Designing a minibinder against a DUF2384 domain protein

The target, a DUF2384 domain-containing protein from Pseudomonadaceae: MARESALDFHPTSFEALMEAIRAVNRVMFSPERYVKVFSMDQQTFAQRAHVHRNTVRNAPESDKVQGYIRDTIRVVRAVADMGTDIDKAIYWFKNEPLQTFGYKTAEEIVSDGKTDKLLEYLQSWEAGAQG

The starting binder, 93 residues long: NEVVLNATPEEAAEIIFEEIVELLQLTPEERAELRRLWERDRALVEATIRRHAARTGGRIILEAAVPNVIDELILNDEDFFEFVLRVLERLRQ

In silico complex, binder last:
Amino acid sequence: MARESALDFHPTSFEALMEAIRAVNRVMFSPERYVKVFSMDQQTFAQRAHVHRNTVRNAPESDKVQGYIRDTIRVVRAVADMGTDIDKAIYWFKNEPLQTFGYKTAEEIVSDGKTDKLLEYLQSWEAGAQG
Amino acid sequence: NEVVLNATPEEAAEIIFEEIVELLQLTPEERAELRRLWERDRALVEATIRRHAARTGGRIILEAAVPNVIDELILNDEDFFEFVLRVLERLRQ
Repeated sequence: MARESALDFHPTSFEALMEAIRAVNRVMFSPERYVKVFSMDQQTFAQRAHVHRNTVRNAPESDKVQGYIRDTIRVVRAVADMGTDIDKAIYWFKNEPLQTFGYKTAEEIVSDGKTDKLLEYLQSWEAGAQG
Repeated sequence: NEVVLNATPEEAAEIIFEEIVELLQLTPEERAELRRLWERDRALVEATIRRHAARTGGRIILEAAVPNVIDELILNDEDFFEFVLRVLERLRQ
């Protein structure tokens, strides 16, 4: 066996998420693994990160590629910390329209460069939503 | 758990340096280049460690799984994240 299977692309814990997308030997985060975990193709990833598709293949260490993945992880972790499994937090990230942000999803808000504002909103929401 | 309590920023910096070497599986030449960047930007590295300690109650916490500490630094500290990106870009050459 040269490598582990791709079973890790459906993580349910934060540690499993980090394991699934952490790059081996070259970069902090792997966009190739990210798109599998977040169910998108590389062209969509490039659009979200505001890079050309060739940048994703040839310079995955670029600030925009790494920063987009980092910001995604920061948001997903913040949602999961409210008591939600990582897989449900990823689903929310991709699908839940947020009225406060013009019914954009968290994925769109991160792509718009408004990650810090979204995190502030989640912190205020957590204070009111504690069980 | 291998929490390093009362470690100085200098001691913590060396532990983190060695864990980055292991995480990225650096060759000896790449390790030497990381060392040069580390020493050039020593003040940034030590400030990162101080900010981390402030977030964790004033202690320098190095968990048994040091990659988790590196993940925390990268996720929570913009200056350190950008430093690591510069390292990765330099090592690509």

The site combines nonpolar target residues (Phe14, Met18, Val27, Met28, Phe29, Ile73) with charged ones (Arg22, Arg26, Glu61, Asp63, Arg70, Arg77). The starting binder meets it with helices 3 and 4. Every structure and binding effect described here is a computational prediction, not a measurement. Each variant is built on the template, the best design up to that point, and compared with it.

Binder Leu75, in helix 3, rests against target Phe14, Met18 and Ile73, and its backbone hydrogen-bonds to target Arg70. If only variants that improve binding are worth making, does L75Q qualify? It doesn't; predicted binding falls sharply. No reliable bound arrangement emerges, probably because a polar amide is a poor partner for this oily patch.

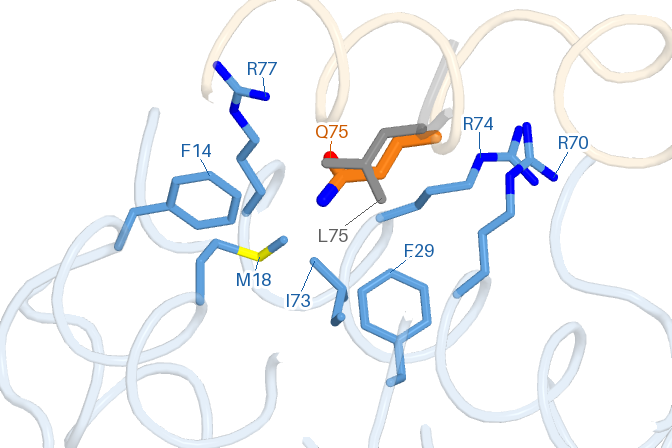
L75Q laid onto the template's pose near target Phe14, Met18 and Ile73, with the old side chain gray, the new one orange and target residues blue. Throughout, dashed lines are the polar contacts of just the one model drawn; the description keeps to bonds found in a majority of the models.

Does L75Y, at the same leucine beside target Phe14, Met18 and Ile73, strengthen, weaken or preserve binding? It weakens it, by this estimate. The tyrosine keeps Phe14, Ile73 and the backbone bond, but exchanges Met18 for target Arg74 and Arg77. Binder Ile74 and Val84 also lose target Met28, while a few contacts form elsewhere. The larger ring seems to be accommodated only by shifting the interface.

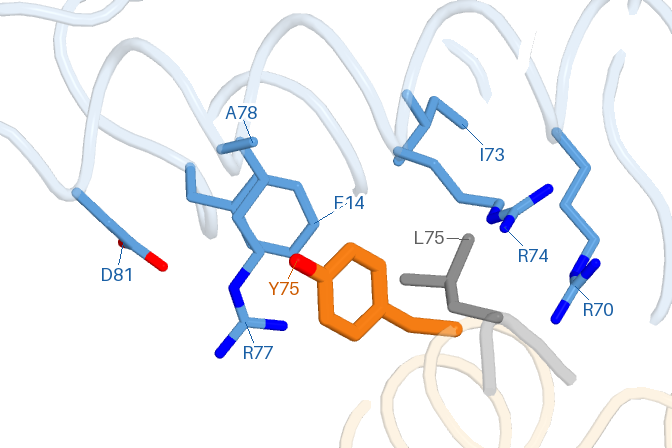
L75Y among target Phe14, Arg70, Ile73, Arg74 and Arg77.

Is L75D, which puts an acid in place of that leucine and its nonpolar contacts, likely to gain or lose affinity? It is likely to lose a great deal. The complex cannot be modelled with confidence. Although target arginines lie nearby, they probably cannot repay the cost of stripping water from a carboxylate.

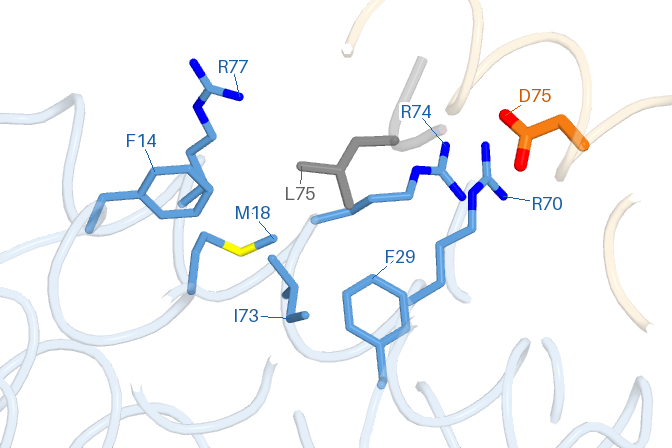
L75D laid onto the template's pose near target Phe14, Met18, Ile73 and Arg77.

Binder Leu24, in helix 1, has no lasting target contact, while Leu85, in helix 4, touches target Met28, Asp63 and Gln66. Does L24I/L85E hurt binding? Yes, the prediction is that it hurts badly, and no dependable pose is found. A glutamate beside Met28 and the acidic Asp63 is a plausible cause, but the isoleucine could also disturb the binder's fold.

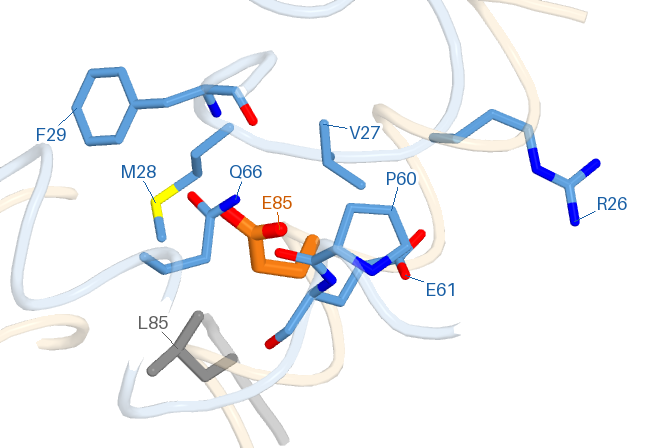
L85E laid onto the template's pose near target Met28, Glu61 and Gln66.

Does L75K, replacing the binder leucine that meets target Phe14, Met18 and Ile73, improve complementarity? No, modelled binding becomes far worse, with no trustworthy placement on the target. Lysine has a long carbon chain, but its positive tip probably suits neither the nonpolar patch nor the surrounding arginines.

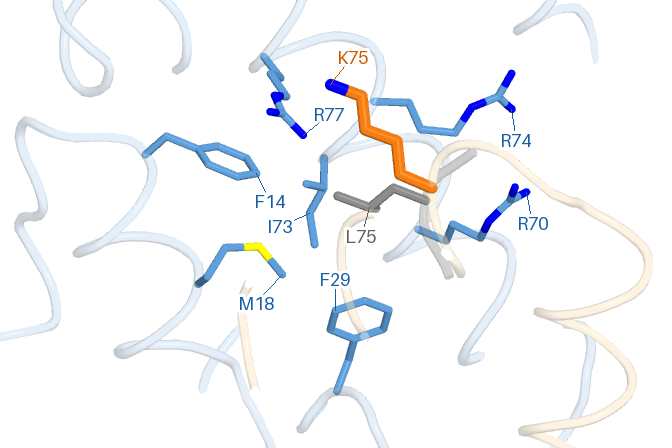
L75K laid onto the template's pose near target Phe14, Ile73, Arg74 and Arg77.

Binder Glu78, in helix 4, forms a salt bridge with target Arg70. Does E78Q undermine what the template does well? No, it builds on it, with a large predicted gain, and becomes the new template. The glutamine hydrogen-bonds to the same arginine. A neutral amide may be cheaper to shield from water in this acidic stretch of the binder, though the contacts alone do not explain so large a gain.

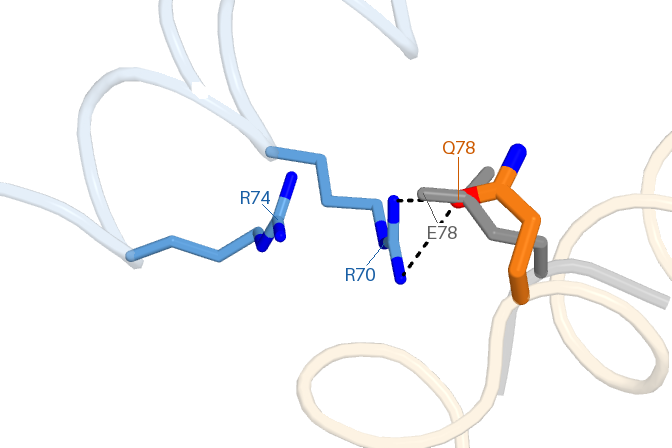
E78Q beside target Arg70 and Arg74.

Binder Pro67, in helix 3, only grazes target Arg22. Does P67S earn a place among variants that improve binding? It doesn't; predicted binding goes down. Serine makes the same glancing contact, so the interface offers no clear reason. It may give up proline's rigidity while adding no useful surface.

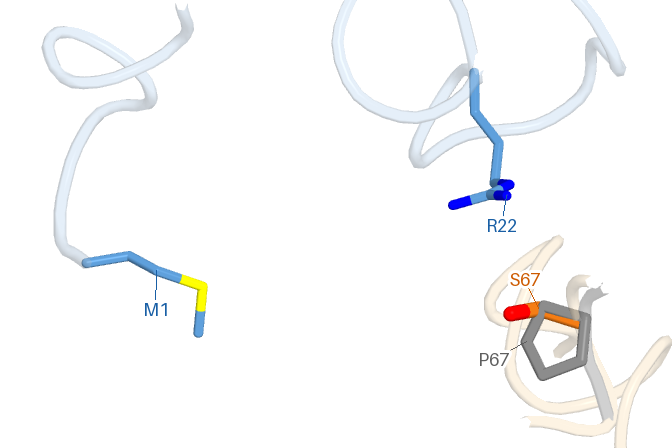
P67S near target Met1 and Arg22.

In the E78Q template, binder Leu75 touches target Phe14 and Ile73 and retains its backbone bond to Arg70. What is the best estimate for L75D in this setting? Binding weakens greatly, by this estimate, and again no convincing complex forms. The improvement at position 78 apparently does not make a charge tolerable on this patch.

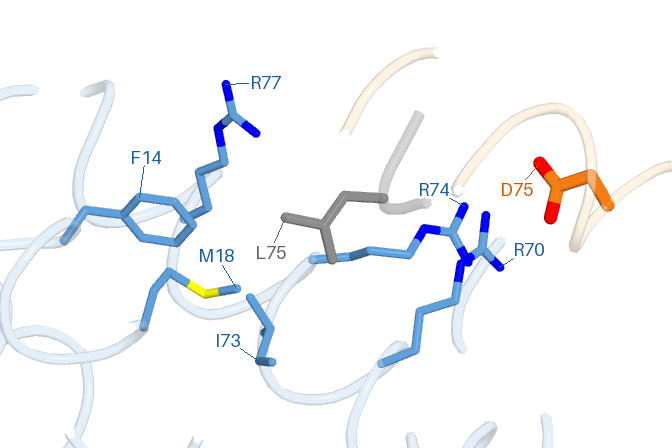
L75D laid onto the E78Q template's pose near target Phe14, Arg70 and Ile73.

Is P67F, at the binder proline that brushes target Arg22, likely to gain or lose affinity? It is likely to gain substantially, and it joins E78Q in the template. The phenylalanine lies against Arg22, and an aromatic face is a good partner for arginine's flat, charged end, which serine could not supply. The interface also adjusts. Binder Leu23 and Ile70 reach target Val27, and binder Arg55 reaches target Glu15. Binder Ile74 and Phe81 leave target Met28, and binder Glu30 loses its salt bridge to target Arg26.

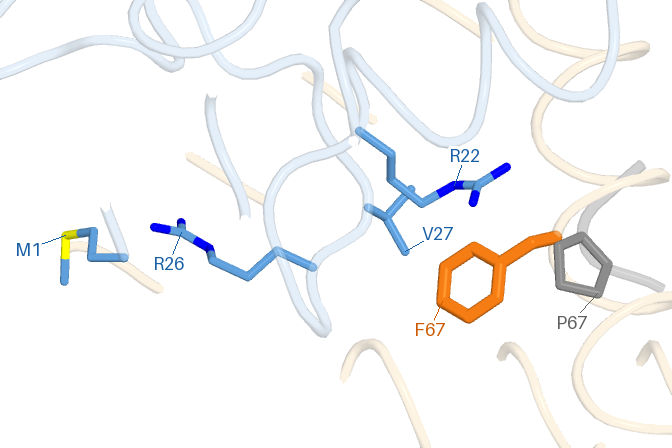
P67F with target Arg22, Arg26 and Val27.

Binder Phe81, in helix 4, covers target Gln66, Gly67 and Arg70. Does F81M hurt binding? Yes, the computed loss is large. Methionine keeps Gln66 and Arg70 but misses Gly67, and binder Leu88 parts from target Glu61. Glycine leaves an open spot on a helix surface, which a broad ring probably fills better than a slender, flexible chain.

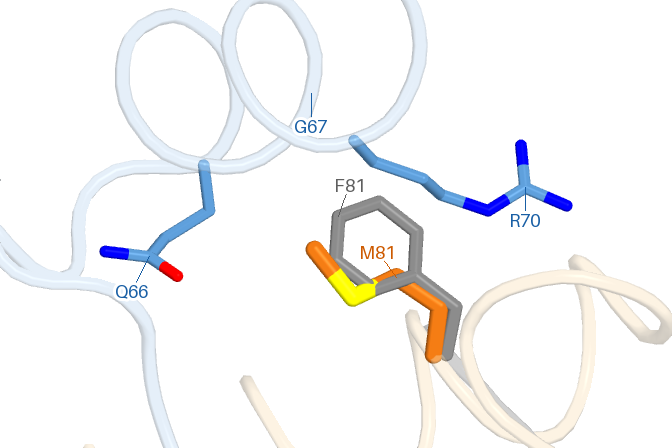
F81M against target Gln66, Gly67 and Arg70.

Binder Asp71, in helix 3, touches target Met18 and forms a salt bridge with target Arg22. Does D71K improve complementarity? No, predicted binding worsens. Lysine still touches Met18, but the salt bridge disappears, as does the contact between binder Phe67 and Arg22. Repulsion may move the arginine away from both partners, and new helix 4 contacts with target Met28 do not make up for it.

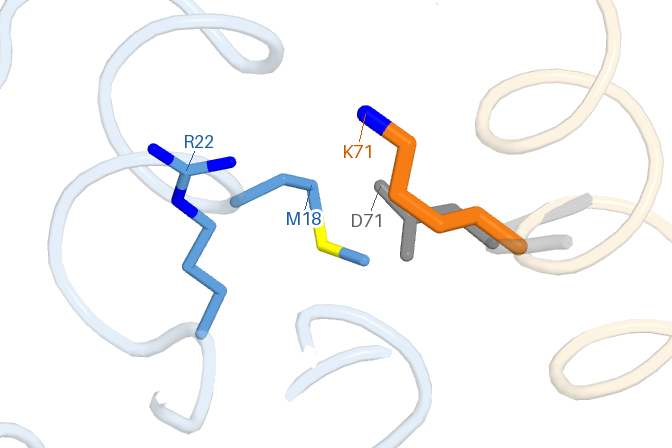
D71K beside target Met18 and Arg22.

Binder Glu72, in helix 3, forms a salt bridge with target Arg77, and Leu75 sits on target Phe14 and Ile73. Does E72M/L75S undermine the template? Yes, severely, according to the prediction. Methionine reaches Phe14 but gives up the salt bridge, while serine merely skims the surface and loses Ile73. The serine fits the pattern of other polar residues at position 75, though either substitution could contribute.

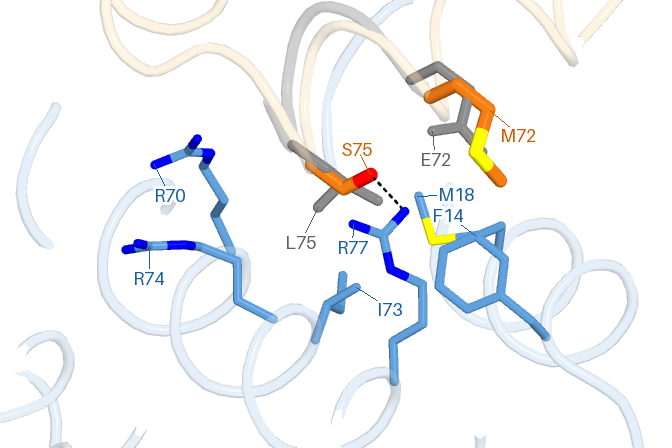
E72M/L75S near target Phe14, Ile73 and Arg77.

Binder Glu72 pairs with target Arg77, and binder Arg92, late in helix 4, pairs with target Glu61. Does E72I/R92G qualify as an improvement? It doesn't; predicted binding drops steeply. Isoleucine makes only faint contact with target Phe14 and Arg77, glycine makes no lasting contact, and binder Leu88 also loses Glu61. Removing salt bridges at both ends of the site is the likely cause, but their separate costs are unknown.

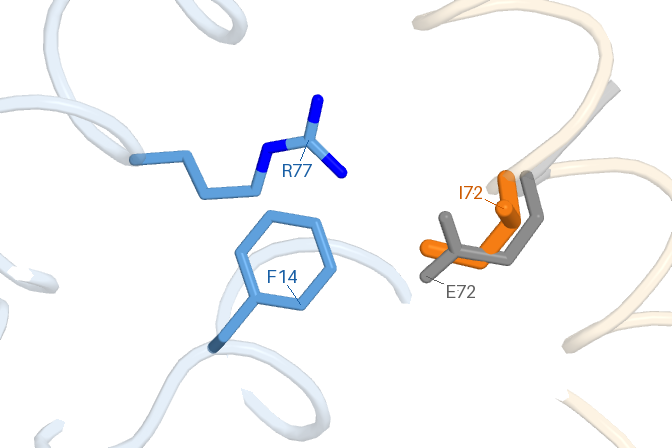
E72I near target Phe14 and Arg77.

Binder Leu23, in helix 1, touches target Val27, and Gln78 hydrogen-bonds to target Arg70. Does L23G/Q78H strengthen, weaken or preserve binding? The estimate is that it weakens it. Histidine keeps a hydrogen bond to Arg70, but glycine loses Val27, and binder Leu88 loses target Glu61. Glycine may also loosen its helix, although the histidine cannot be ruled out as a cause.

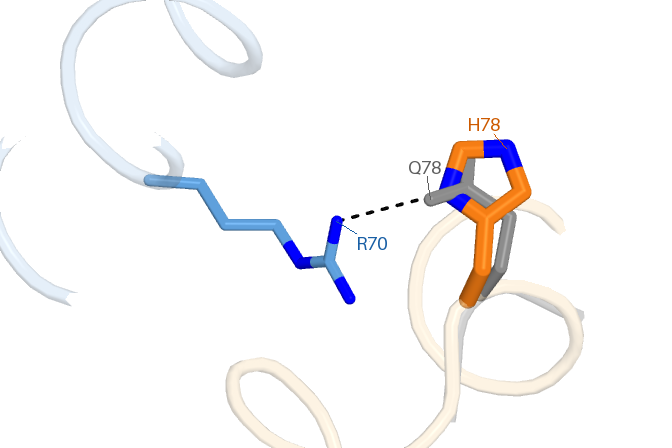
Q78H beside target Arg70.

Binder Asp77, in the loop before helix 4, lightly brushes target Arg70, while Phe81 spans target Gln66, Gly67 and Arg70. Is D77E/F81M likely to gain or lose affinity? It is likely to lose affinity. Glutamate remains marginal, methionine touches only Arg70, and binder Gln78 loses its hydrogen bond to that arginine. The missing ring is again the probable cause. The loss is milder than with F81M alone, perhaps because binder Ile74 and Val84 regain target Met28.

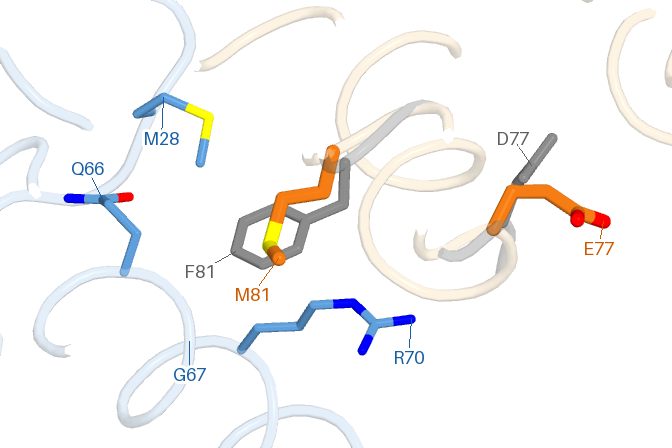
D77E/F81M near target Met28, Gln66, Gly67 and Arg70.

Binder Ile74, in helix 3, lies against target Phe29 and Arg70, and its backbone hydrogen-bonds to Arg70. Does I74E hurt binding? Yes, it is predicted to. The backbone bond survives, but both packing contacts go, and no salt bridge to Arg70 replaces them. This position appears to need nonpolar bulk more than an opposite charge.

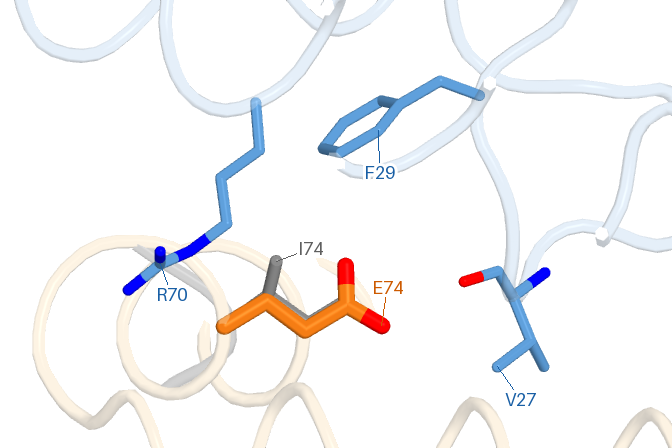
I74E near target Val27, Phe29 and Arg70.

Does F81N, replacing the binder ring over target Gln66, Gly67 and Arg70, improve complementarity? No, computed binding worsens greatly. Asparagine reaches only Arg70. Like methionine, it leaves Gly67 uncovered, which supports the idea that a broad, flat side chain matters here.

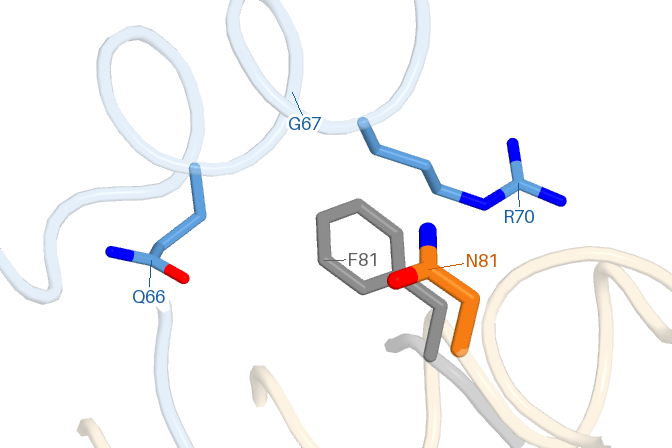
F81N against target Gln66, Gly67 and Arg70.

Binder Ile70, in helix 3, touches target Val27, and Leu88, in helix 4, touches target Glu61. Does I70F/L88R undermine what the template does well? No, it is predicted to build on it, and both substitutions enter the template. Phenylalanine keeps Val27. Arginine lies along target Val27 and Met28 and forms a salt bridge with Glu61, so its carbon chain and charged tip each find a suitable partner. Binder Glu63 and Phe67 also engage target Arg26, and binder Leu85 gains Met28. The arginine is an appealing explanation, but neither substitution is tested alone.

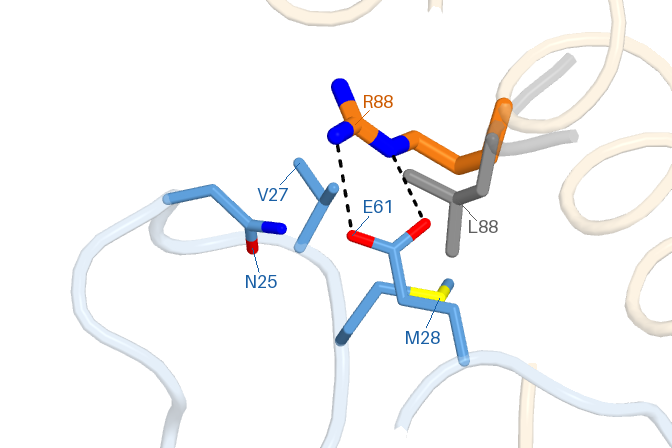
L88R with target Asn25, Val27, Met28 and Glu61.

Binder Asp71 touches target Met18 and pairs with Arg22, though it also sits near the like-charged target Glu19. Binder Leu85 touches target Met28, Asp63 and Gln66. Does D71N/L85F make the cut for improved binding? It doesn't; predicted binding declines. Asparagine keeps Met18 and removes the like-charge pairing but forfeits the salt bridge. Phenylalanine meets target Ser62 and Asp63, leaving Met28 and Gln66. Either change could account for the decline.

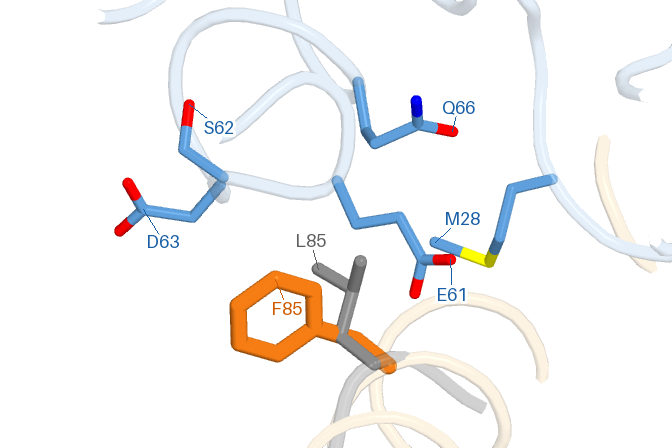
L85F near target Met28, Ser62, Asp63 and Gln66.

The best design overall carries P67F/I70F/E78Q/L88R. It is predicted to bind far better than the starting binder, and its interface is modelled with confidence.

Its sequence: NEVVLNATPEEAAEIIFEEIVELLQLTPEERAELRRLWERDRALVEATIRRHAARTGGRIILEAAVFNVFDELILNDQDFFEFVLRVRERLRQ

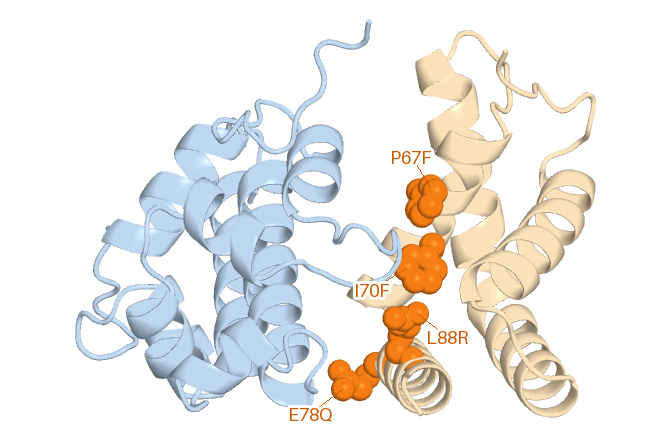
The whole final complex, with the target pale blue, the binder pale orange and the side chains that differ from the start as orange spheres.

The predictions favor a nonpolar center on binder helices 3 and 4. Leucine at position 75 suits target Phe14 and Ile73, isoleucine at 74 suits target Phe29, and phenylalanine at 81 covers target Gln66, Gly67 and Arg70. Leucine at 85 and nonpolar residues at 23 and 70 meet the target loop at Val27 and Met28, though the evidence for these comes from paired substitutions.

Around that center, the predictions favor an aromatic ring at binder position 67 and aspartate at 71, both facing target Arg22, and neutral glutamine at 78 for target Arg70. With less certainty, they favor glutamate at 72 for target Arg77 and arginines at 88 and 92 for target Glu61.

They argue against polar, charged or bulky aromatic side chains at binder position 75, an acid at 74, a smaller side chain at 81 and a positive charge at 71. The target's arginines do not automatically call for acids: in these models, two of them are well served by a ring or a neutral amide.